The target is a bacterial inner membrane protein, possibly a single domain of it.

Target sequence: MDKGIGFSRTILLDWLDVTASLVVQKMDPLGIRQRLANTISGTVTGIDAQRKTIDVLSAIWVKTGKTAPRIHQEALALFPTLSSSGERLWLHYGLTLVCYPFFRKCVAAIGQISRTEEIITRKMIKDRIAGEYGHLGALDRSVERIIASLTNWGILAHTEQKQNYRILLHNFASSENLQSWLLSCALQAHPSDAIPFDDLVHLPELYPFRITIGVDCLRRDRRFEVQRQGGGLDMVKIAETEK

Starting minibinder sequence: MRRRRFSDEEDDELLNFLLVLIKMFLRQMAAEGEELTQKEFKRRAWKEFRKRGISYEDYIDLLEEYLS

The predicted pose of the binder on its target:
């Protein structure tokens, strides 16, 4: 398993909720790790597995405060306003896109495959990523951990055949702000710093989420810069802000 | 001055040791009726890392990476 790139452990949605709630309460990093150790110990056995699981949870909800501070601050403001797990999934997913480039590549591969297939297999996902990376090598395990996590999150479901997965339709966003926040995560994680609005809202890595906002919503949003180009193309990038 | 001398395997072992210490000190501090603070954890954990021959500079670098 490649510890430096991959999503190294299966992550349950409930654990992400606990982690987020502790960060909202402004618990210090040591306190968060103490609480997470207790939270996962009934499911994860062994110190190495527990430590790696806590590391992934911390990377998503704690360390993003340093690496993507505006996105993180907005996620903290949104979290207590979201009463359903389906709405909170938007936050967990967006931060994971920002935090784990390999996660983004995996869910983008799934999104592309899902446009033409109702059933997705581990092999189909690995083959698409291997075409980009060559052979996955140590990343094979990370793909399995990501699939298991997405299944727990309600984005994938097992079928009668254990290697086959069905995409589950995800919830409508409860607000334009939550949708535009997720788009900011996708832009932050994207290799290009500016892309057309139509490409942004149709990114394969956003396949679990229904985006219904139009470009005018982003024009009003201080997080984005929207620049009209010749031919009517609206280019979107993350806004540069002064202190 | 030395910055890092740890292989990936050694890093894993030391990070796992930090989690062991978190669990151990949490039990000890609870028995004393005290709350385990970052300052007190760092002080107690340094004693254990020193016993392993880890330099203070390497210990601080590892701890900051782990808790950042």
């Amino acid at each position: 398993m490649d510890k430096g790139i991959g999503f190294s452990r299966t992550i349950l949605l409930d654990w992400l909720d606990v982690t987020a709630s502790l960060v909202v309460q402004k618990m210090d990093p040591l306190g968060i790790r103490q609480r997470l150790a207790n939270t996962i110990s009934g499911t994860v056995t062994g110190i190495d597995a527990q430590r790696k699981t806590i590391d992934v949870l911390s990377a998503i909800w704690v360390k993003t405060g340093k690496t993507a501070p505006r996105i993180h601050q907005e996620a903290l403001a949104l979290f207590p306003t979201l009463s359903s797990s389906g709405e909170r999934l938007w936050l967990h997913y967006g931060l994971t896109l920002v935090c784990y480039p390999f996660f983004r590549k995996c869910v983008a591969a799934i999104g592309q495959i899902s446009r033409t297939e109702e059933i997705i297999t581990r092999k189909m996902i690995k083959d698409r990523i291997a075409g980009e990376y060559g052979h996955l090598g140590a990343l094979d395990r990370s793909v399995e951990r990501i699939i298991a996590s997405l299944t727990n999150w309600g984005i994938l479901a097992h079928t009668e055949q254990k290697q086959n997965y069905r995409i589950l339709l995800h919830n409508f966003a409860s607000s334009e702000n939550l949708q535009s926040w997720l788009l900011s995560c996708a832009l932050q994680a994207h290799p290009s710093d500016a892309i057309p609005f139509d490409d942004l809202v149709h990114l394969p890595e956003l396949y679990p989420f229904r985006i219904t906002i139009g470009v005018d919503c982003l024009r009003r949003d201080r997080r984005f810069e929207v620049q009209r180009q010749g031919g009517g193309l609206d280019m979107v990038k993350i806004a540069e802000t002064e202190k | 001055m030395r910055r890092r001398r740890f292989s990936d395997e050694e890093d894993d072992e030391l990070l796992n040791f930090l989690l062991v210490l978190i669990k151990m000190f949490l039990r000890q501090m609870a028995a004393e009726g005290e709350e385990l603070t970052q300052k007190e954890f760092k002080r107690r954990a340094w004693k254990e890392f020193r016993k392993r021959g880890i330099s203070y500079e390497d210990y601080i670098d590892l701890l900051e990476e782990y808790l950042s």

Every structure and outcome here reflects a computed view of the interface, and none is a laboratory measurement.

What happens with glutamate in place of Leu67, a residue of the binder's third helix that rests against the target's Leu30? The variant underperforms the starting design by a wide margin in silico, so the start remains the template, the best design so far. No reliable bound arrangement emerges. A charged carboxylate is probably a poor partner for the nonpolar side chain of Leu30.

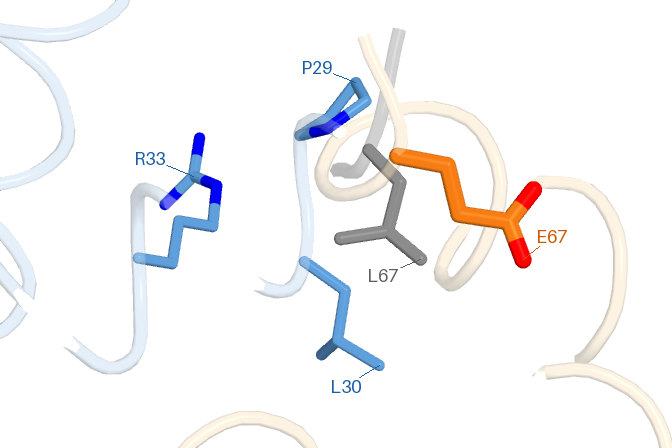
Glutamate (orange) in place of Leu67 (gray), overlaid on the template's pose, with target residues Pro29, Leu30 and Arg33 in blue. Throughout, dashed lines are the polar contacts of just the one model drawn; the discussion ignores those that don't recur across predictions.

How does the binder fare with threonine in place of Ser68, its terminal residue, which just grazes the target's Val62 and Lys63? It greatly underperforms the template in silico and cannot be placed on the target with confidence. Threonine keeps the hydroxyl but branches next to the backbone, which may crowd this spot, although serine's faint contacts do not explain so large an effect.

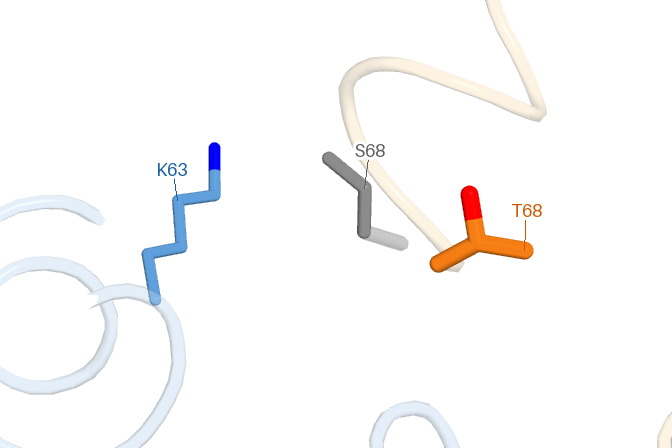
Threonine in place of Ser68, overlaid on the template's pose, with the target's Lys63.

What comes of glutamine in place of Leu36, a binder loop residue in light contact with the target's Gln34? In silico, this variant underperforms severely, and its position on the target is uncertain. Glutamine is of similar size but polar, so the loop may need a hydrophobic side chain here to hold its shape.

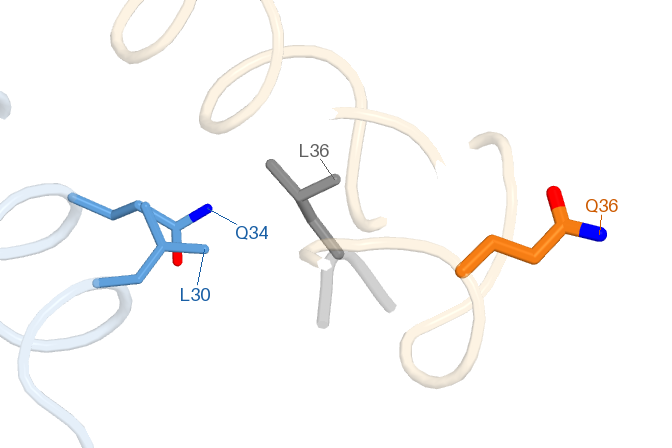
Glutamine in place of Leu36, overlaid on the template's pose, with the target's Leu30 and Gln34.

What is the effect of glutamate in place of Asp11, which sits in the binder's first helix and has no lasting contact with the target? The variant outperforms the template in silico and takes over that role. Glu11 has no consistent partner either, so the contacts do not explain the gain. One possibility is that glutamate, which suits helices better than aspartate, steadies this one while keeping the charge.

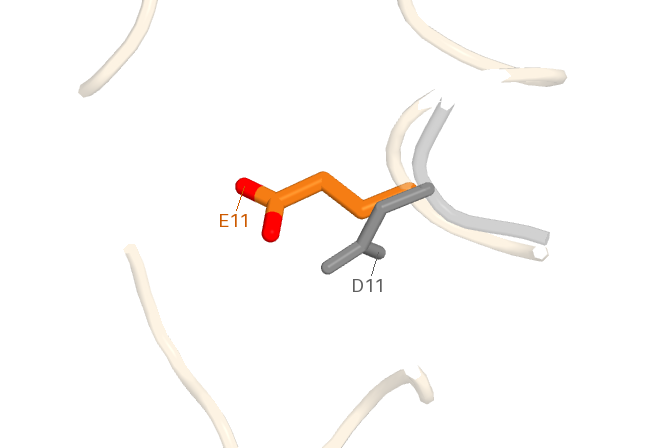
Glutamate in place of Asp11, with no target residue near enough to draw.

How does methionine do in place of Ile22, where the first helix lies against the target's Leu30 and Gln34? It outperforms isoleucine in silico and joins Glu11 in the template. Met22 keeps both partners and also reaches the target's Arg33, probably because its longer, flexible side chain follows the surface better.

Elsewhere, the binder's Leu36 settles against Leu30, and its Asp12 gains a salt bridge to the target's Lys52 while coming near the like-charged Asp48. The binder's Leu19 leaves the target's Ile54, and its Glu65 loses a backbone hydrogen bond to the target's Lys63.

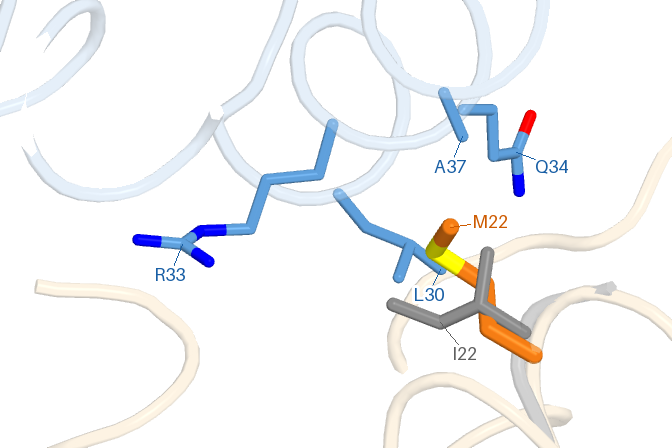
Methionine in place of Ile22, with the target's Leu30, Arg33, Gln34 and Ala37.

What follows from valine in place of Phe41, a second-helix residue that presses on the target's Leu30? The result is a variant that heavily underperforms in silico. Val41 still touches Leu30, but the binder loses the contacts of Met22 with Arg33, Leu36 with Leu30 and Asp12 with Lys52, while Leu19 regains Ile54. The large aromatic ring likely supports the surrounding packing in a way that a small, branched side chain cannot.

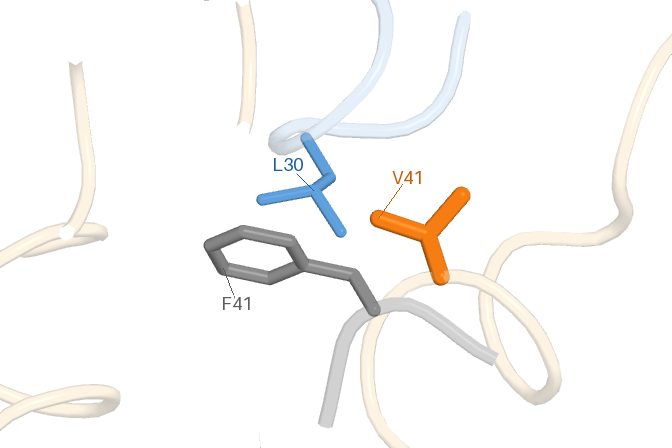
Valine in place of Phe41, with the target's Leu30.

What about threonine in place of Asp12, a first-helix residue that forms salt bridges with the target's Arg51 and Lys52 but also lies near its Asp48? The two designs perform about equally in silico, and the template keeps aspartate. Thr12 only brushes Asp48 and Arg51. Removing the charge gives up attraction and relieves repulsion together, and these may roughly cancel.

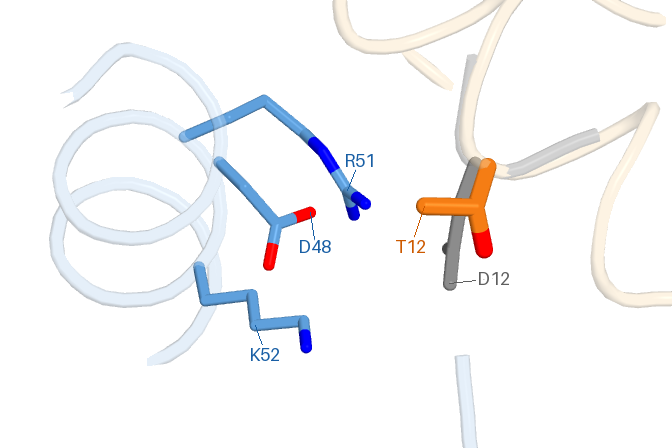
Threonine in place of Asp12, with the target's Asp48, Arg51 and Lys52.

How does the design respond to leucine in place of Thr37, a loop residue that skims the target's Leu30? By a large margin, it underperforms the template in silico. No dependable complex is predicted, and the old contact is too slight to say why. Threonine just ahead of a helix often caps it with its hydroxyl, so leucine may unsettle the start of the binder's second helix.

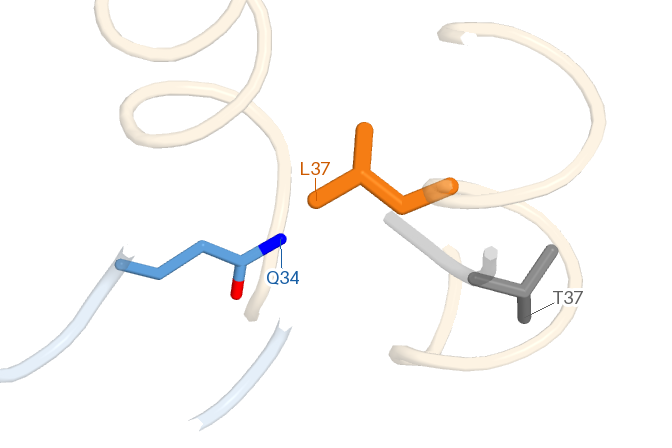
Leucine in place of Thr37, overlaid on the template's pose, with the target's Gln34.

What does glycine do in place of Leu36, now that this loop residue leans on the target's Leu30 and makes a backbone hydrogen bond to its Gln34? The variant underperforms in silico, so leucine stays. Gly36 holds no steady contact, and the binder's Asp12 loses its bridge to Lys52. Glycine removes the nonpolar side chain and probably loosens the loop. Taken with the glutamine result, this suggests a need for hydrophobic bulk.

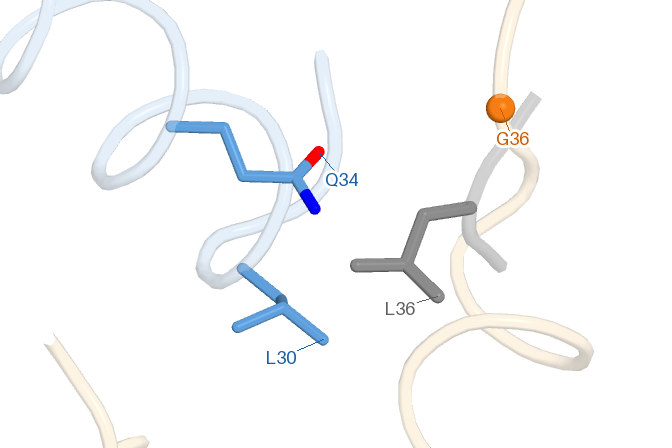
Glycine in place of Leu36, with the target's Leu30 and Gln34.

Where does a variant stand with leucine in place of Met22, the first-helix residue spanning the target's Leu30, Arg33 and Gln34? In silico it underperforms the template. Leu22 retains Leu30 and Arg33 but misses Gln34, and the bridge from the binder's Asp12 to Lys52 disappears. Isoleucine and leucine each cover only part of this patch, which suggests that methionine's unbranched reach matters beyond its hydrophobicity.

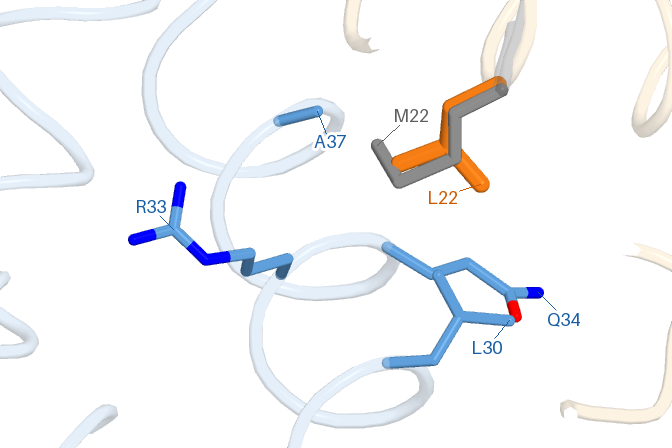
Leucine in place of Met22, with the target's Leu30, Arg33, Gln34 and Ala37.

What results from histidine in place of Gln38, a second-helix residue that lies against the target's Asp28 and Leu30 and hydrogen-bonds to the Leu30 backbone? The variant is roughly level with the template in silico and is not carried forward. His38 makes only glancing contact with Leu30, and the binder's Leu36 slips off that residue. Glutamine's interactions here appear to be dispensable.

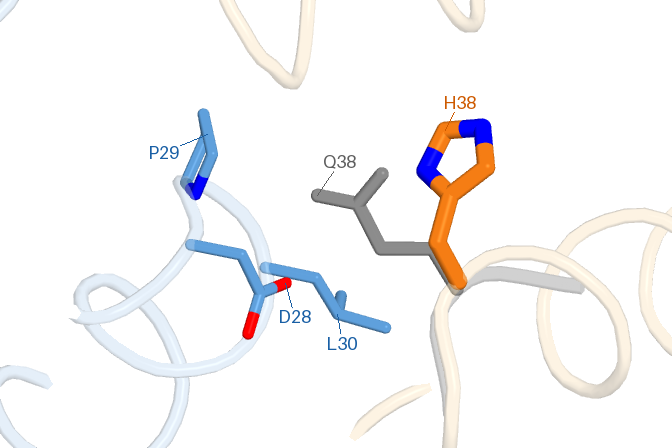
Histidine in place of Gln38, with the target's Asp28, Pro29 and Leu30.

How does alanine fare in place of Ser68, which in the current template makes a backbone hydrogen bond from the binder's tail to the target's Ser58? Performance in silico is essentially unchanged, and serine is retained. Ala68 makes the same bond, which needs no hydroxyl on the binder's side. Threonine's earlier result may therefore reflect its extra, branched bulk, though that replacement is made on a different template.

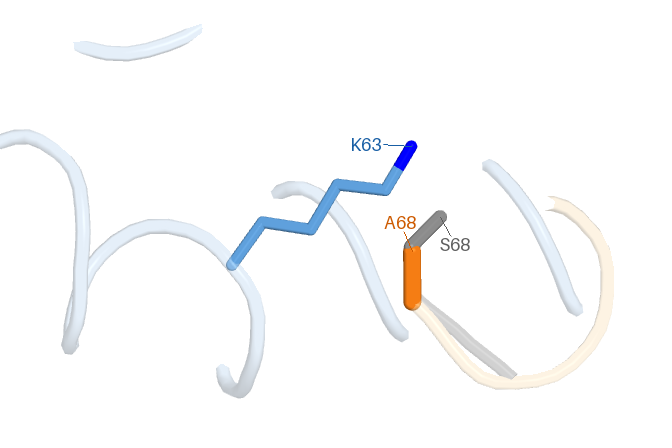
Alanine in place of Ser68, with the target's Lys63.

What is the outcome with isoleucine in place of Phe41, whose ring extends from the second helix to the target's Leu30? This variant strongly underperforms in silico. Ile41 still meets Leu30, and the binder's Glu11 gains a salt bridge to the target's Lys3, but the binder's Met22, Leu26 and Leu36 lose their packing with Arg33, Gln34 and Leu30, respectively. As with valine, touching Leu30 seems insufficient without the ring's size and shape to organize the neighbors.

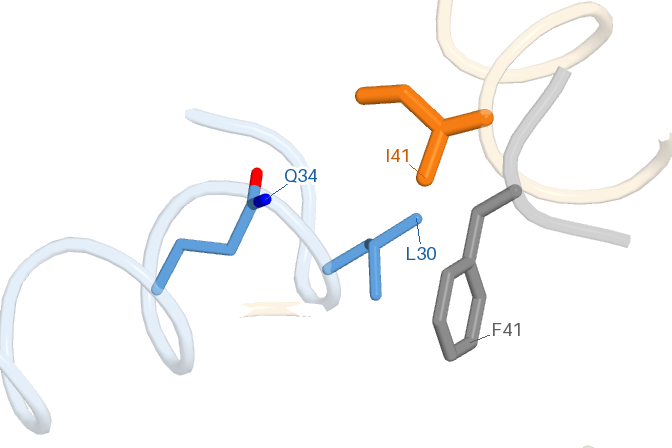
Isoleucine in place of Phe41, with the target's Leu30 and Gln34.

What happens with isoleucine in place of Val20, a first-helix residue seated against the target's Ile47? The variant about matches the template in silico, and valine remains. Ile20 meets the same partner, so the extra carbon seems to fit without adding much to an existing hydrophobic contact.

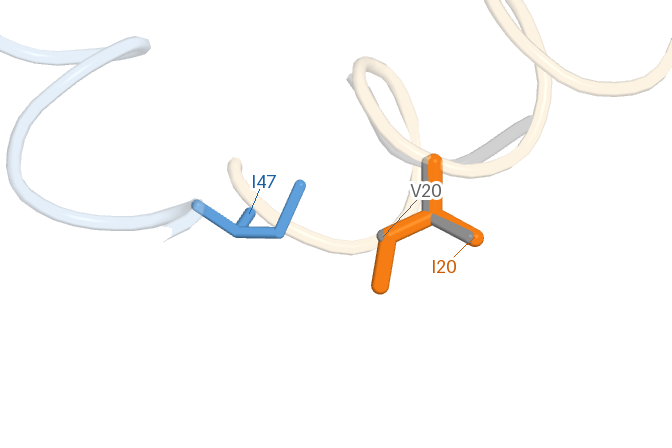
Isoleucine in place of Val20, with the target's Ile47.

How does proline do in place of Gln38, which contacts the target's Asp28 and Leu30 and bonds to the latter's backbone? In silico there is little to choose between them, so the template is unchanged. Pro38 lies against both residues without the hydrogen bond, and the binder's Leu36 loses its packing with Leu30. Proline disrupts the middle of a helix but is often comfortable at the start, which probably explains its tolerance at the beginning of the second helix.

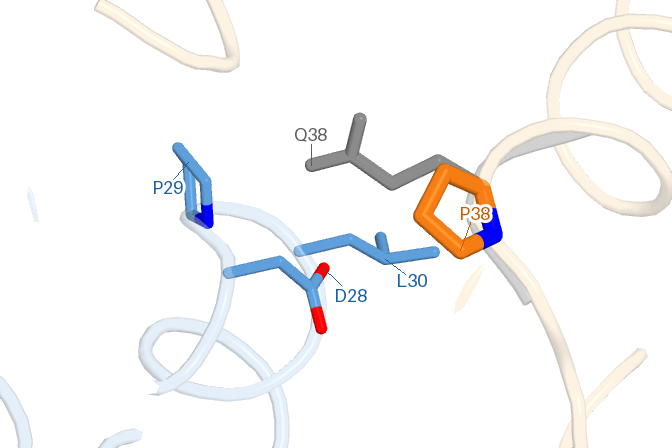
Proline in place of Gln38, with the target's Asp28, Pro29 and Leu30.

What comes of alanine in place of Leu26, a first-helix residue resting on the target's Gln34? The variant outperforms the template in silico, and the replacement is carried forward. Ala26 hardly reaches Gln34, but the binder's Leu36 now packs against it. The binder's Glu11 also gains a salt bridge to the target's Lys3, while Asp12 loses its bridge to Lys52. A small, helix-favoring side chain may leave room for the loop to sit more closely on the target.

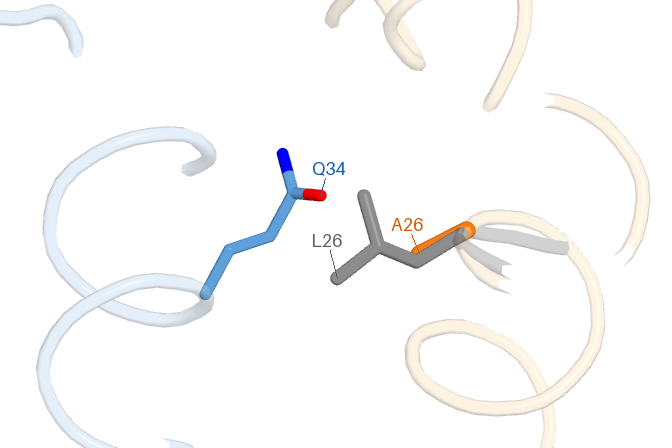
Alanine in place of Leu26, with the target's Gln34.

What is the effect of valine in place of Leu19, which projects from the first helix among the target's Ile47, Gln50 and Arg51? Valine underperforms leucine in silico. Val19 keeps Ile47 and Arg51 but loses Gln50. The binder's Val20 also leaves Ile47, and its Leu36 loses both packing and hydrogen bond with Gln34, although Asp12 regains Lys52. The shorter side chain likely underfills the site and alters how the helix sits.

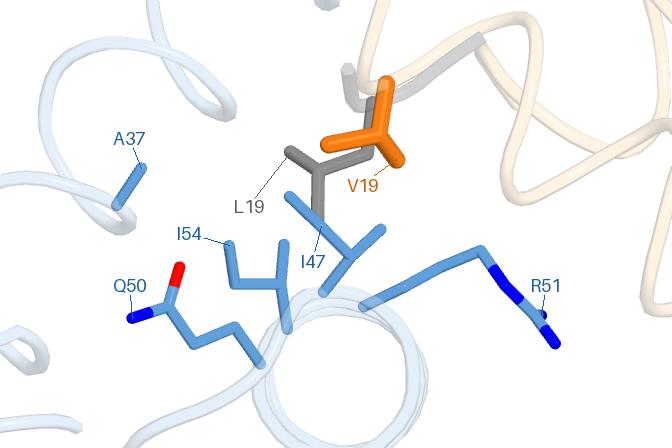
Valine in place of Leu19, with the target's Ala37, Ile47, Gln50, Arg51 and Ile54.

How does the binder fare with lysine in place of Glu34, a loop residue with no persistent target contact? It performs on a par with the template in silico, and glutamate stays. Lys34 finds no regular partner either, which is presumably why reversing the charge matters so little.

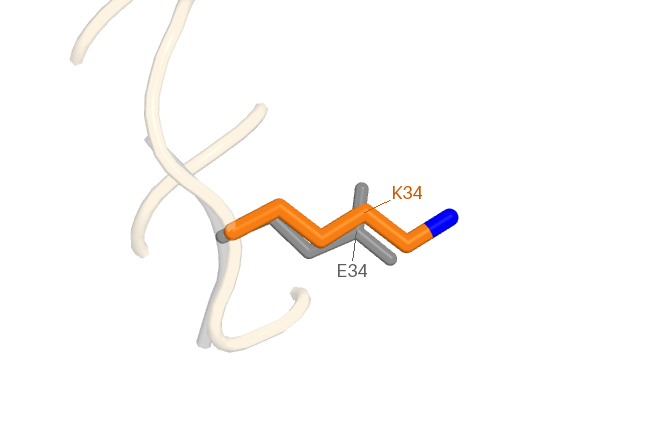
Lysine in place of Glu34, with no target residue near enough to draw.

The best design of the series carries glutamate in place of Asp11, methionine in place of Ile22 and alanine in place of Leu26. It far outperforms the start in silico, and its interface is predicted with confidence.

Its sequence: MRRRRFSDEEEDELLNFLLVLMKMFARQMAAEGEELTQKEFKRRAWKEFRKRGISYEDYIDLLEEYLS

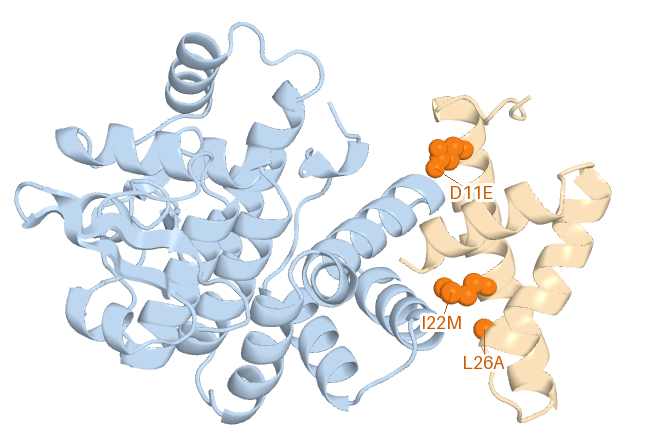
The whole final complex, with the target in pale blue, the binder in pale orange and the side chains that differ from the start as orange spheres.

Against this target, the predictions favor a hydrophobic cluster around the target's Leu30, built from the binder's Met22, Leu36, Phe41 and Leu67. They prefer a long, flexible side chain at 22, the aromatic ring at 41 and leucine at 36 and 67, with a small residue nearby at 26. At a second patch, formed by the target's Ile47, Asp48, Gln50 and Arg51, they favor leucine's reach at binder position 19 and accept valine or isoleucine at 20. The binder's Leu15, Asn16 and Lys23 also contact that patch, and its Tyr66 meets the target's Arg33, but no variant tests them. Glutamate is preferred to aspartate at 11, while positions 12, 34 and 38 tolerate the replacements tried.

The predictions argue against a negative charge at binder position 67, glutamine or glycine at 36, valine or isoleucine at 41, leucine or isoleucine at 22, and valine at 19. They also disfavor leucine at 37 and threonine at 68, so a residue that scarcely meets the target is not necessarily free to change.